Q: How does a small protein hold on to a surface that offers a bare strand edge, a polar loop and an oily helix side by side? The strand edge wants backbone hydrogen bonds, the oily patch wants greasy side chains, and the charged residues nearby penalize a careless choice of charge. The target is ATP phosphoribosyltransferase from Pseudomonadota, the enzyme that opens histidine biosynthesis, and the binder is a 64-residue minibinder.
Target sequence: MSGNPMITLALSKGRIFDDTVPLLEAAGIPVDPSELESRKLILPTGDPLLRLVIVRASDVPTYVQYGAADIGVAGKDVLLEHGGEGLYQPIDLNIARCRLSVAAPSGFDYAQAVRRGARLRIATKYVESARRHFAAKGVHVDLIKLYGSMELAPLVGLADAIVDLVSTGSTLRANDLVEVEKIMPISARLIVNQASLKTKAARLQPLLAAIAAAVRKD
Starting binder sequence: QVIVFGLSSSELRAVIRRFKEFAKKKDPNAKPTAEQVIKALRRYEEDPDGFWDDDDSLEELFRR

A model of the two together, with the target as the first chain:
Amino acid sequence: MSGNPMITLALSKGRIFDDTVPLLEAAGIPVDPSELESRKLILPTGDPLLRLVIVRASDVPTYVQYGAADIGVAGKDVLLEHGGEGLYQPIDLNIARCRLSVAAPSGFDYAQAVRRGARLRIATKYVESARRHFAAKGVHVDLIKLYGSMELAPLVGLADAIVDLVSTGSTLRANDLVEVEKIMPISARLIVNQASLKTKAARLQPLLAAIAAAVRKD
Amino acid sequence: QVIVFGLSSSELRAVIRRFKEFAKKKDPNAKPTAEQVIKALRRYEEDPDGFWDDDDSLEELFRR
């Protein structure tokens, strides 16, 4: 039914969900946050032709790329690691704001290590972003991919520094880490399956316009 | 190059906690090297049950 297709929006729990719900409401699509308390992974919205699928943040771009979802919300950090292939990114939602940064123990002289050409061990979830950043600077690194708790790596001697997201800096301070270099700002993007944008245009274009308008009012 | 550990966040914390506790039991002033921590993480990935149940496998990590 090309005139009235279901639209599936991929979201992750946590900050992405919490920040997206108000934008959907401002776009005329109420979402009951208590729906996350159910064990269901597919959640309704106030629009009977729009549903949510709850997936891990790192999987959202893949769900959209291969058409398991028509649209999704993913941080720029996640999108850069995925590569963005097969995705259209029409809207910066300006939510879930943070920055990708290098952090190191307060006693580690990062600037001197870089100037001296030292080979650094870097723990990160963001291997591709880290590789590009340090290559652009001419810094030799050994990358250690972890899926979380990167702040632990310097504390136990696994790494000299980390590349991770920073918001308030409170997690860094709690672990005697300091932000030593800012790599880039991060916000969440609305992403769209390229095929869906064509085959479901009548449904998607008004939805995208409403969401874009909601972002501008904020 | 890239070393990858496929551990969840909770697994990483648990493995590190066990390794640190074992290291301190051996030497209260222990400061494990990056190489020892990497070996501990690899041992866990190879044999999780042995990592939790067998102090002898952990003892090998402090030999060169």

A: On the target, the strand edge is L143, I144 and K145, the loop runs from L146 to S149, and the oily patch centers on L152, V156 and L158. The starting binder lays its first strand (I3 to F5) along that edge, sets helix 1 over the loop and the target helix, and rests helix 2 on L158. Everything said here about structure or success is a structure model's expectation, not a measurement, and real binding may differ. Each round changes the incumbent, meaning the best design so far, and a variant replaces it only by ranking better.

Q: The first round combines L7Q/L12V/R13Q. In the binder, L7 sits in a loop and grazes the target's Y147. On helix 1, L12 packs against L146 and S149, while R13 hydrogen-bonds to S149 and lies on L152. What happens?

A: The triple mutant is predicted to be severely damaging, and the incumbent stays. The model no longer places the binder reliably, so there are no new contacts to read. Both helix mutations shrink or neutralize a side chain that was in contact, which may weaken the hold on the loop, but the three can't be separated.

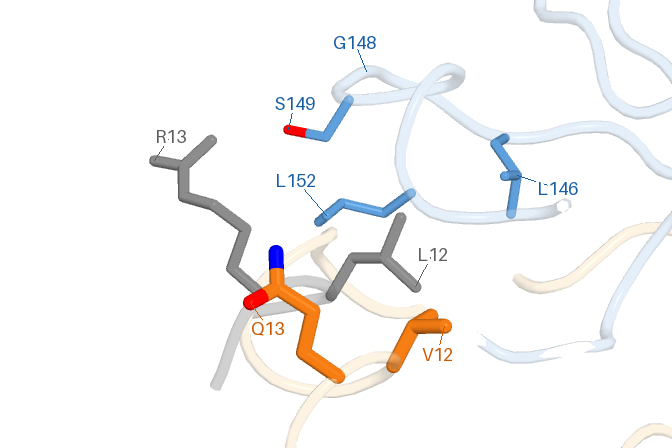
Binder mutations L12V and R13Q near target residues L146, G148, S149 and L152, with the old side chains in gray, the new ones in orange and the target in blue. Only one of the repeated predictions is pictured each time, with dashes for its possible hydrogen bonds; the text follows the consensus of the predictions, so the two can differ.

Q: Next is G6K, in the loop after the binder's strand. G6 has no side chain and only brushes Y147. What does a lysine do there?

A: It outperforms the incumbent in silico and becomes the new one. K6 now packs on Y147. A long side chain can cover an aromatic ring in a way glycine can't, which probably accounts for the gain.

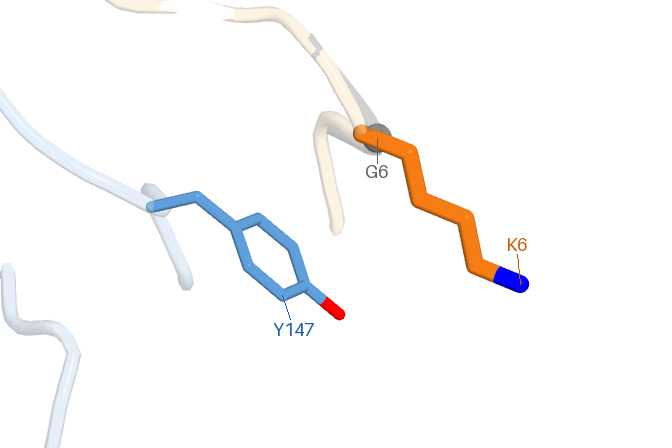
Binder mutation G6K beside target residue Y147.

Q: R18L swaps a charged helix 1 residue for an oily one. R18 has no steady contact with the target. Does the mutation matter?

A: It matters a great deal: R18L is predicted to be strongly damaging, and the G6K design remains the incumbent. The binder loses its dependable placement. Contacts don't explain this, since R18 made none that were steady. The loss may lie in the binder itself or in its solubility, but that is a guess.

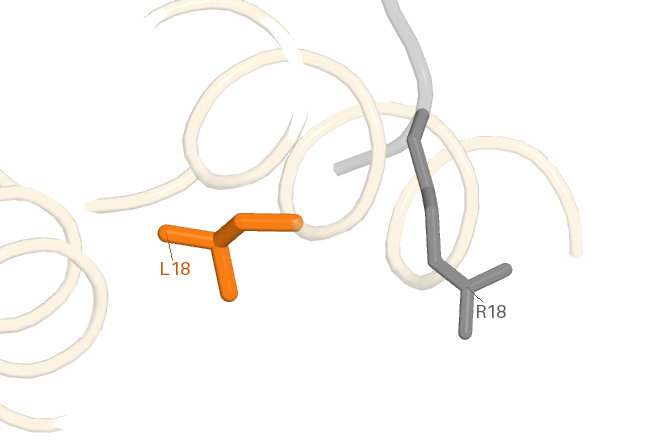
Binder mutation R18L, laid onto the earlier design's pose, with no target residue close enough to draw.

Q: Now the strand. I3 pairs with the target's edge through backbone hydrogen bonds to L143 and K145. What about I3V, which only trims the side chain?

A: I3V underperforms in silico, and the incumbent holds. Both backbone bonds survive, so the listed contacts don't account for the drop. Valine is slightly smaller than isoleucine, and a little lost burial is one possible cause.

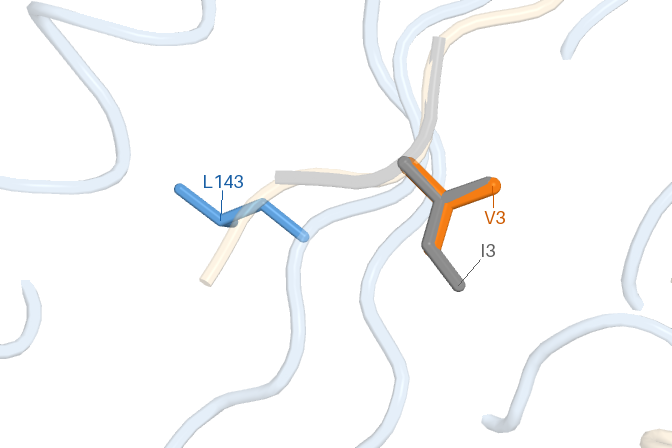
Binder mutation I3V next to target residue L143.

Q: The same trim can be made on helix 1, where I16 packs on V156. How does I16V fare?

A: It is predicted to be tolerated, ranking about level, so the incumbent is kept. V16 still packs on V156, although R13 loses its hydrogen bond to S149. Both side chains are oily and branched, which likely suits this patch either way.

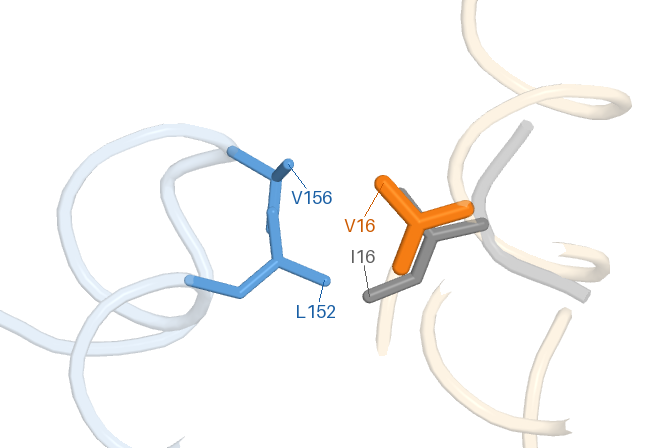
Binder mutation I16V facing target residues L152 and V156.

Q: Round six joins I3D/V4Q on the strand. I3 has its two backbone bonds, and V4 packs on K145. Can the strand take two polar residues?

A: Not as a pair: they are predicted to be highly damaging, and the incumbent is unchanged. No trustworthy pose remains. Replacing two oily strand residues with polar ones may cost burial, though the result doesn't say which mutation does the harm.

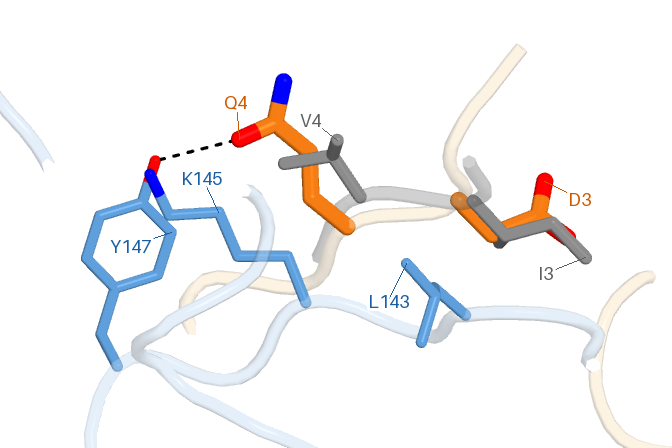
Binder mutations I3D and V4Q near target residues L143, K145 and Y147.

Q: L7Q/V37A pairs the loop with helix 2. L7 still just grazes Y147, and V37 packs on L158. What follows?

A: This double mutant underperforms by a wide margin in silico, and the incumbent stands. The binder's position again becomes uncertain. Alanine offers less oily surface to L158, a plausible part of the loss. L7Q has now appeared in two badly ranked combinations, which is suggestive but doesn't isolate it.

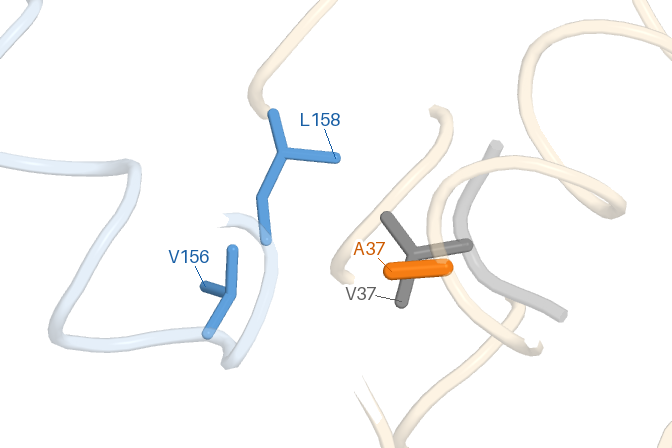
Binder mutation V37A against target residues V156 and L158.

Q: V4E/K20R puts a negative charge on the strand and exchanges one positive residue for another on helix 1. V4 packs on K145, and K20 lightly touches V156. Is that an improvement?

A: Yes, the pair is predicted to be advantageous and is carried forward. E4 packs on K145 and Y147 and hydrogen-bonds to Y147, while R20 now packs on V156. A negative side chain beside a lysine is a sensible charge match, but the credit belongs to the pair.

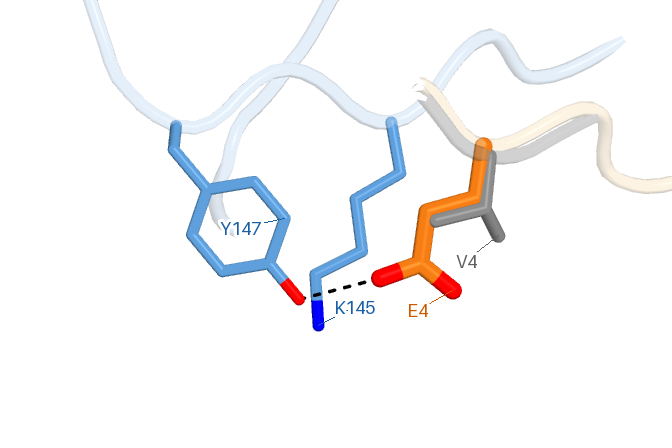
Binder mutation V4E beside target residues K145 and Y147.

Q: L7M/F19I follows. L7 skims Y147, and F19, on helix 1, has no steady contact with the target. What do these two do?

A: Together they outperform the incumbent in silico and replace it. The mutated residues themselves touch little: M7 skims Y147 as before, and I19 makes a slight contact with V156. The gains are nearby, where L12 packs on L146, R20 on L155 and V37 on V156. A small shift of the helices could explain that, but the contacts don't prove it.

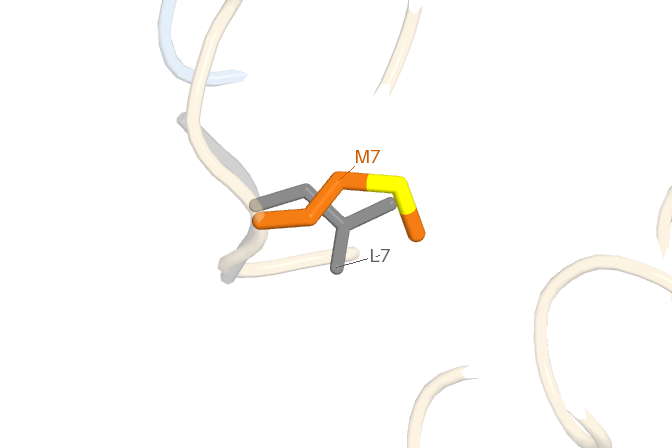
Binder mutation L7M, with no target residue close enough to draw.

Q: Consider S9G/K31R. S9 packs on G148 and hydrogen-bonds to S149. K31, in the loop between the helices, hydrogen-bonds to the backbone of P154 and packs on V156. Does either residue need its exact identity?

A: The pair is predicted to be tolerated, with no real change in rank, so the incumbent remains. G9 reaches S149 through its own backbone, and R31 keeps the bond to P154 but loses the packing on V156. R13 also gives up its bond to S149. Lysine and arginine are both long and positive, which fits the bond being kept.

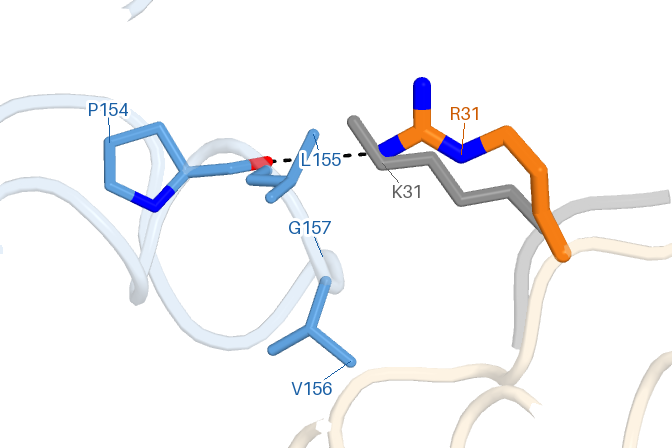
Binder mutation K31R near target residues P154, L155, V156 and G157.

Q: F5Q tests the strand's aromatic residue. F5 packs on I144 and L146 and makes a backbone hydrogen bond with K145. Can glutamine stand in?

A: The prediction is a heavy loss: F5Q is strongly damaging, and the incumbent stays. The model can't settle on a pose. Since this is a single mutation, the effect belongs to F5, and the likely reason is that a polar side chain is a poor partner for oily I144 and L146.

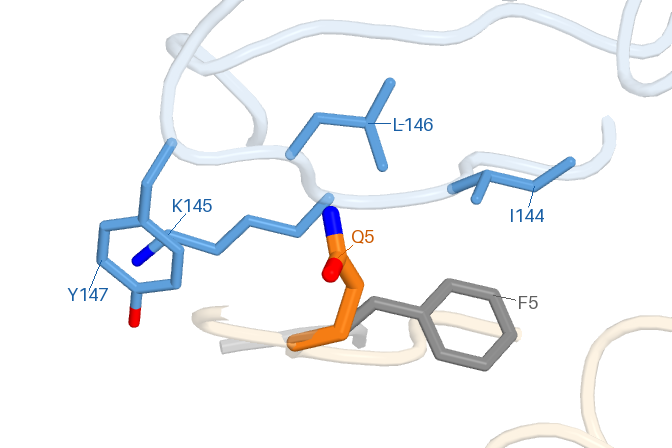
Binder mutation F5Q among target residues I144, K145, L146 and Y147.

Q: Three mutations come next, I16V/R20M/L41F. I16 packs on L152 and V156, R20 on L155 and V156, and L41, on helix 2, on L158. What is the verdict?

A: The trio is predicted to be advantageous and becomes the incumbent. V16 keeps both its contacts, M20 holds V156 but not L155, and F41 still packs on L158. Around them, L12 trades L146 for L152, I19 now packs on V156, and A34 packs on L158. More oily surface against an oily patch is a reasonable explanation. I16V alone ranked level in an earlier background, so the gain may depend on its companions.

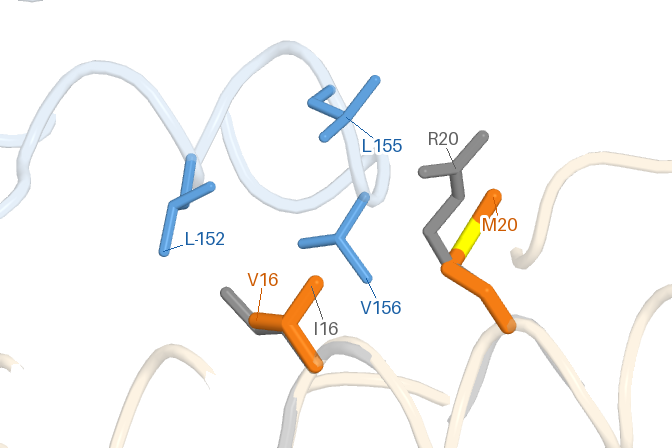
Binder mutations I16V and R20M over target residues L152, L155 and V156.

Q: E4Y/L12K changes two contact residues. E4 packs on K145 and Y147 and hydrogen-bonds to Y147, and L12 packs on S149 and L152. How does the swap rank?

A: Far below the incumbent, which is retained. No reliable pose is left. The pair removes a negative charge near K145 and puts a positive one next to oily L152, and either could hurt. The round doesn't tell them apart.

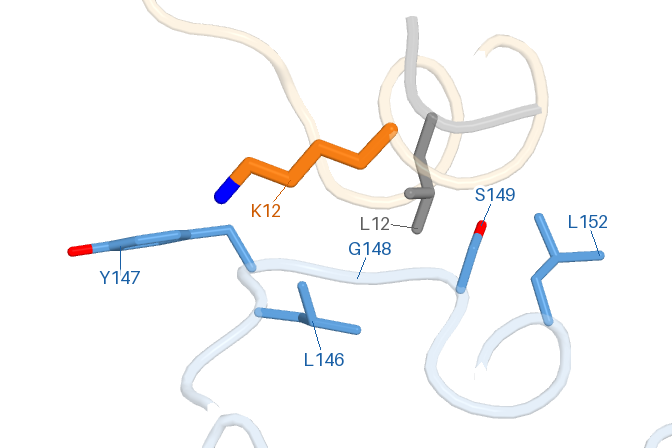
Binder mutation L12K, laid onto the earlier design's pose, near target residues L146, Y147, G148, S149 and L152.

Q: I3L/F5L keeps the strand oily. I3 holds its backbone bonds to L143 and K145, and F5 packs on I144 and L146 while its backbone bonds with K145. Is oiliness enough?

A: Apparently not, as the pair is predicted to be severely damaging and the incumbent is kept. All the backbone bonds persist, and L3 even gains packing on I144. L5, however, touches only L146, and on helix 2 both A34 and I38 lose L158. Leucine is smaller than phenylalanine and has no ring, so it may fill the space at position 5 less well.

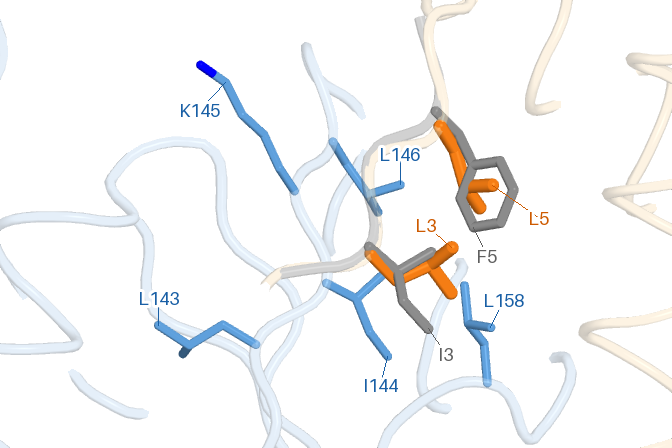
Binder mutations I3L and F5L near target residues L143, I144, K145, L146 and L158.

Q: I19M exchanges one oily helix 1 residue for another. I19 packs on V156. What changes?

A: Little: the mutation is predicted to be tolerated, and the incumbent keeps its place. M19 makes only a faint contact with V156. Both side chains are oily and similar in size, which may be why the rank hardly moves.

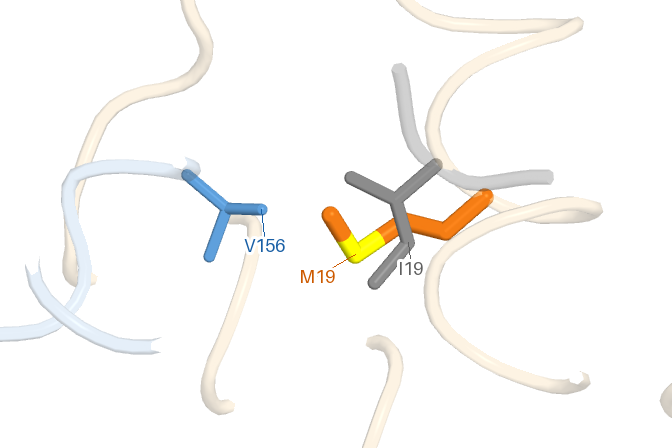
Binder mutation I19M beside target residue V156.

Q: Q1G/V2Y alters the start of the chain. Q1 lightly touches L143, and V2 packs on V127 and L143. Does a large aromatic residue help here?

A: It gives no clear benefit. The pair ranks about level in silico, so the incumbent stays. G1 makes backbone hydrogen bonds to D142 and L143, Y2 adds K145 to its packing, and I3 gains I144. The larger ring can reach more of the target, yet the added contacts don't raise the predicted rank.

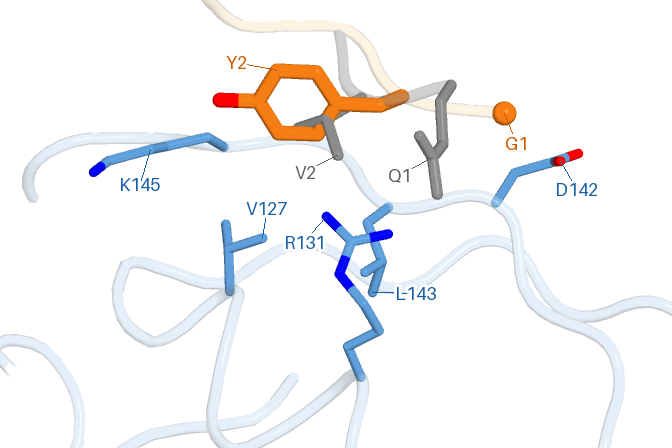
Binder mutations Q1G and V2Y near target residues V127, R131, D142, L143 and K145.

Q: Which design stands at the end, and what does it carry?

A: The overall best is the I16V/R20M/L41F design, which ranks far better than the start. Relative to that start it carries V4E, G6K, L7M, I16V, F19I, K20M and L41F.
Final binder sequence: QVIEFKMSSSELRAVVRRIMEFAKKKDPNAKPTAEQVIKAFRRYEEDPDGFWDDDDSLEELFRR

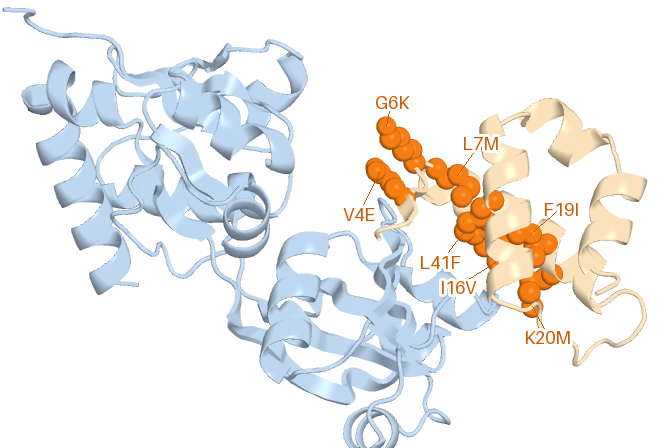
The whole final complex, with the target in pale blue, the binder in pale orange and the side chains that differ from the start as orange spheres.

Q: So what does this target want from a binder?

A: The predictions favor a strand that pairs with L143 and K145 and carries an oily residue at position 3. Isoleucine ranks above valine there, while aspartate and leucine appear only in poor pairs. Position 5 wants phenylalanine: glutamine alone fails badly, and leucine does so alongside I3L. Glutamate at 4 and lysine at 6 suit K145 and Y147, though only the lysine is tested alone.

On helix 1, the predictions favor oily residues at 12, 16, 19 and 20, facing L152 and V156. Position 16 accepts isoleucine or valine, and 19 accepts isoleucine or methionine. R13 forms a salt bridge with E151 in the final model, which makes its positive charge worth keeping. On helix 2, A34, V37, I38 and F41 cover L158, and a long positive residue at 31 can reach the backbone of P154.

What to avoid is a polar residue at 5, and probably a lysine at 12, a glutamine at 7 or an alanine at 37, each seen only in combination. R18 is also best left alone, even though its contacts don't say why.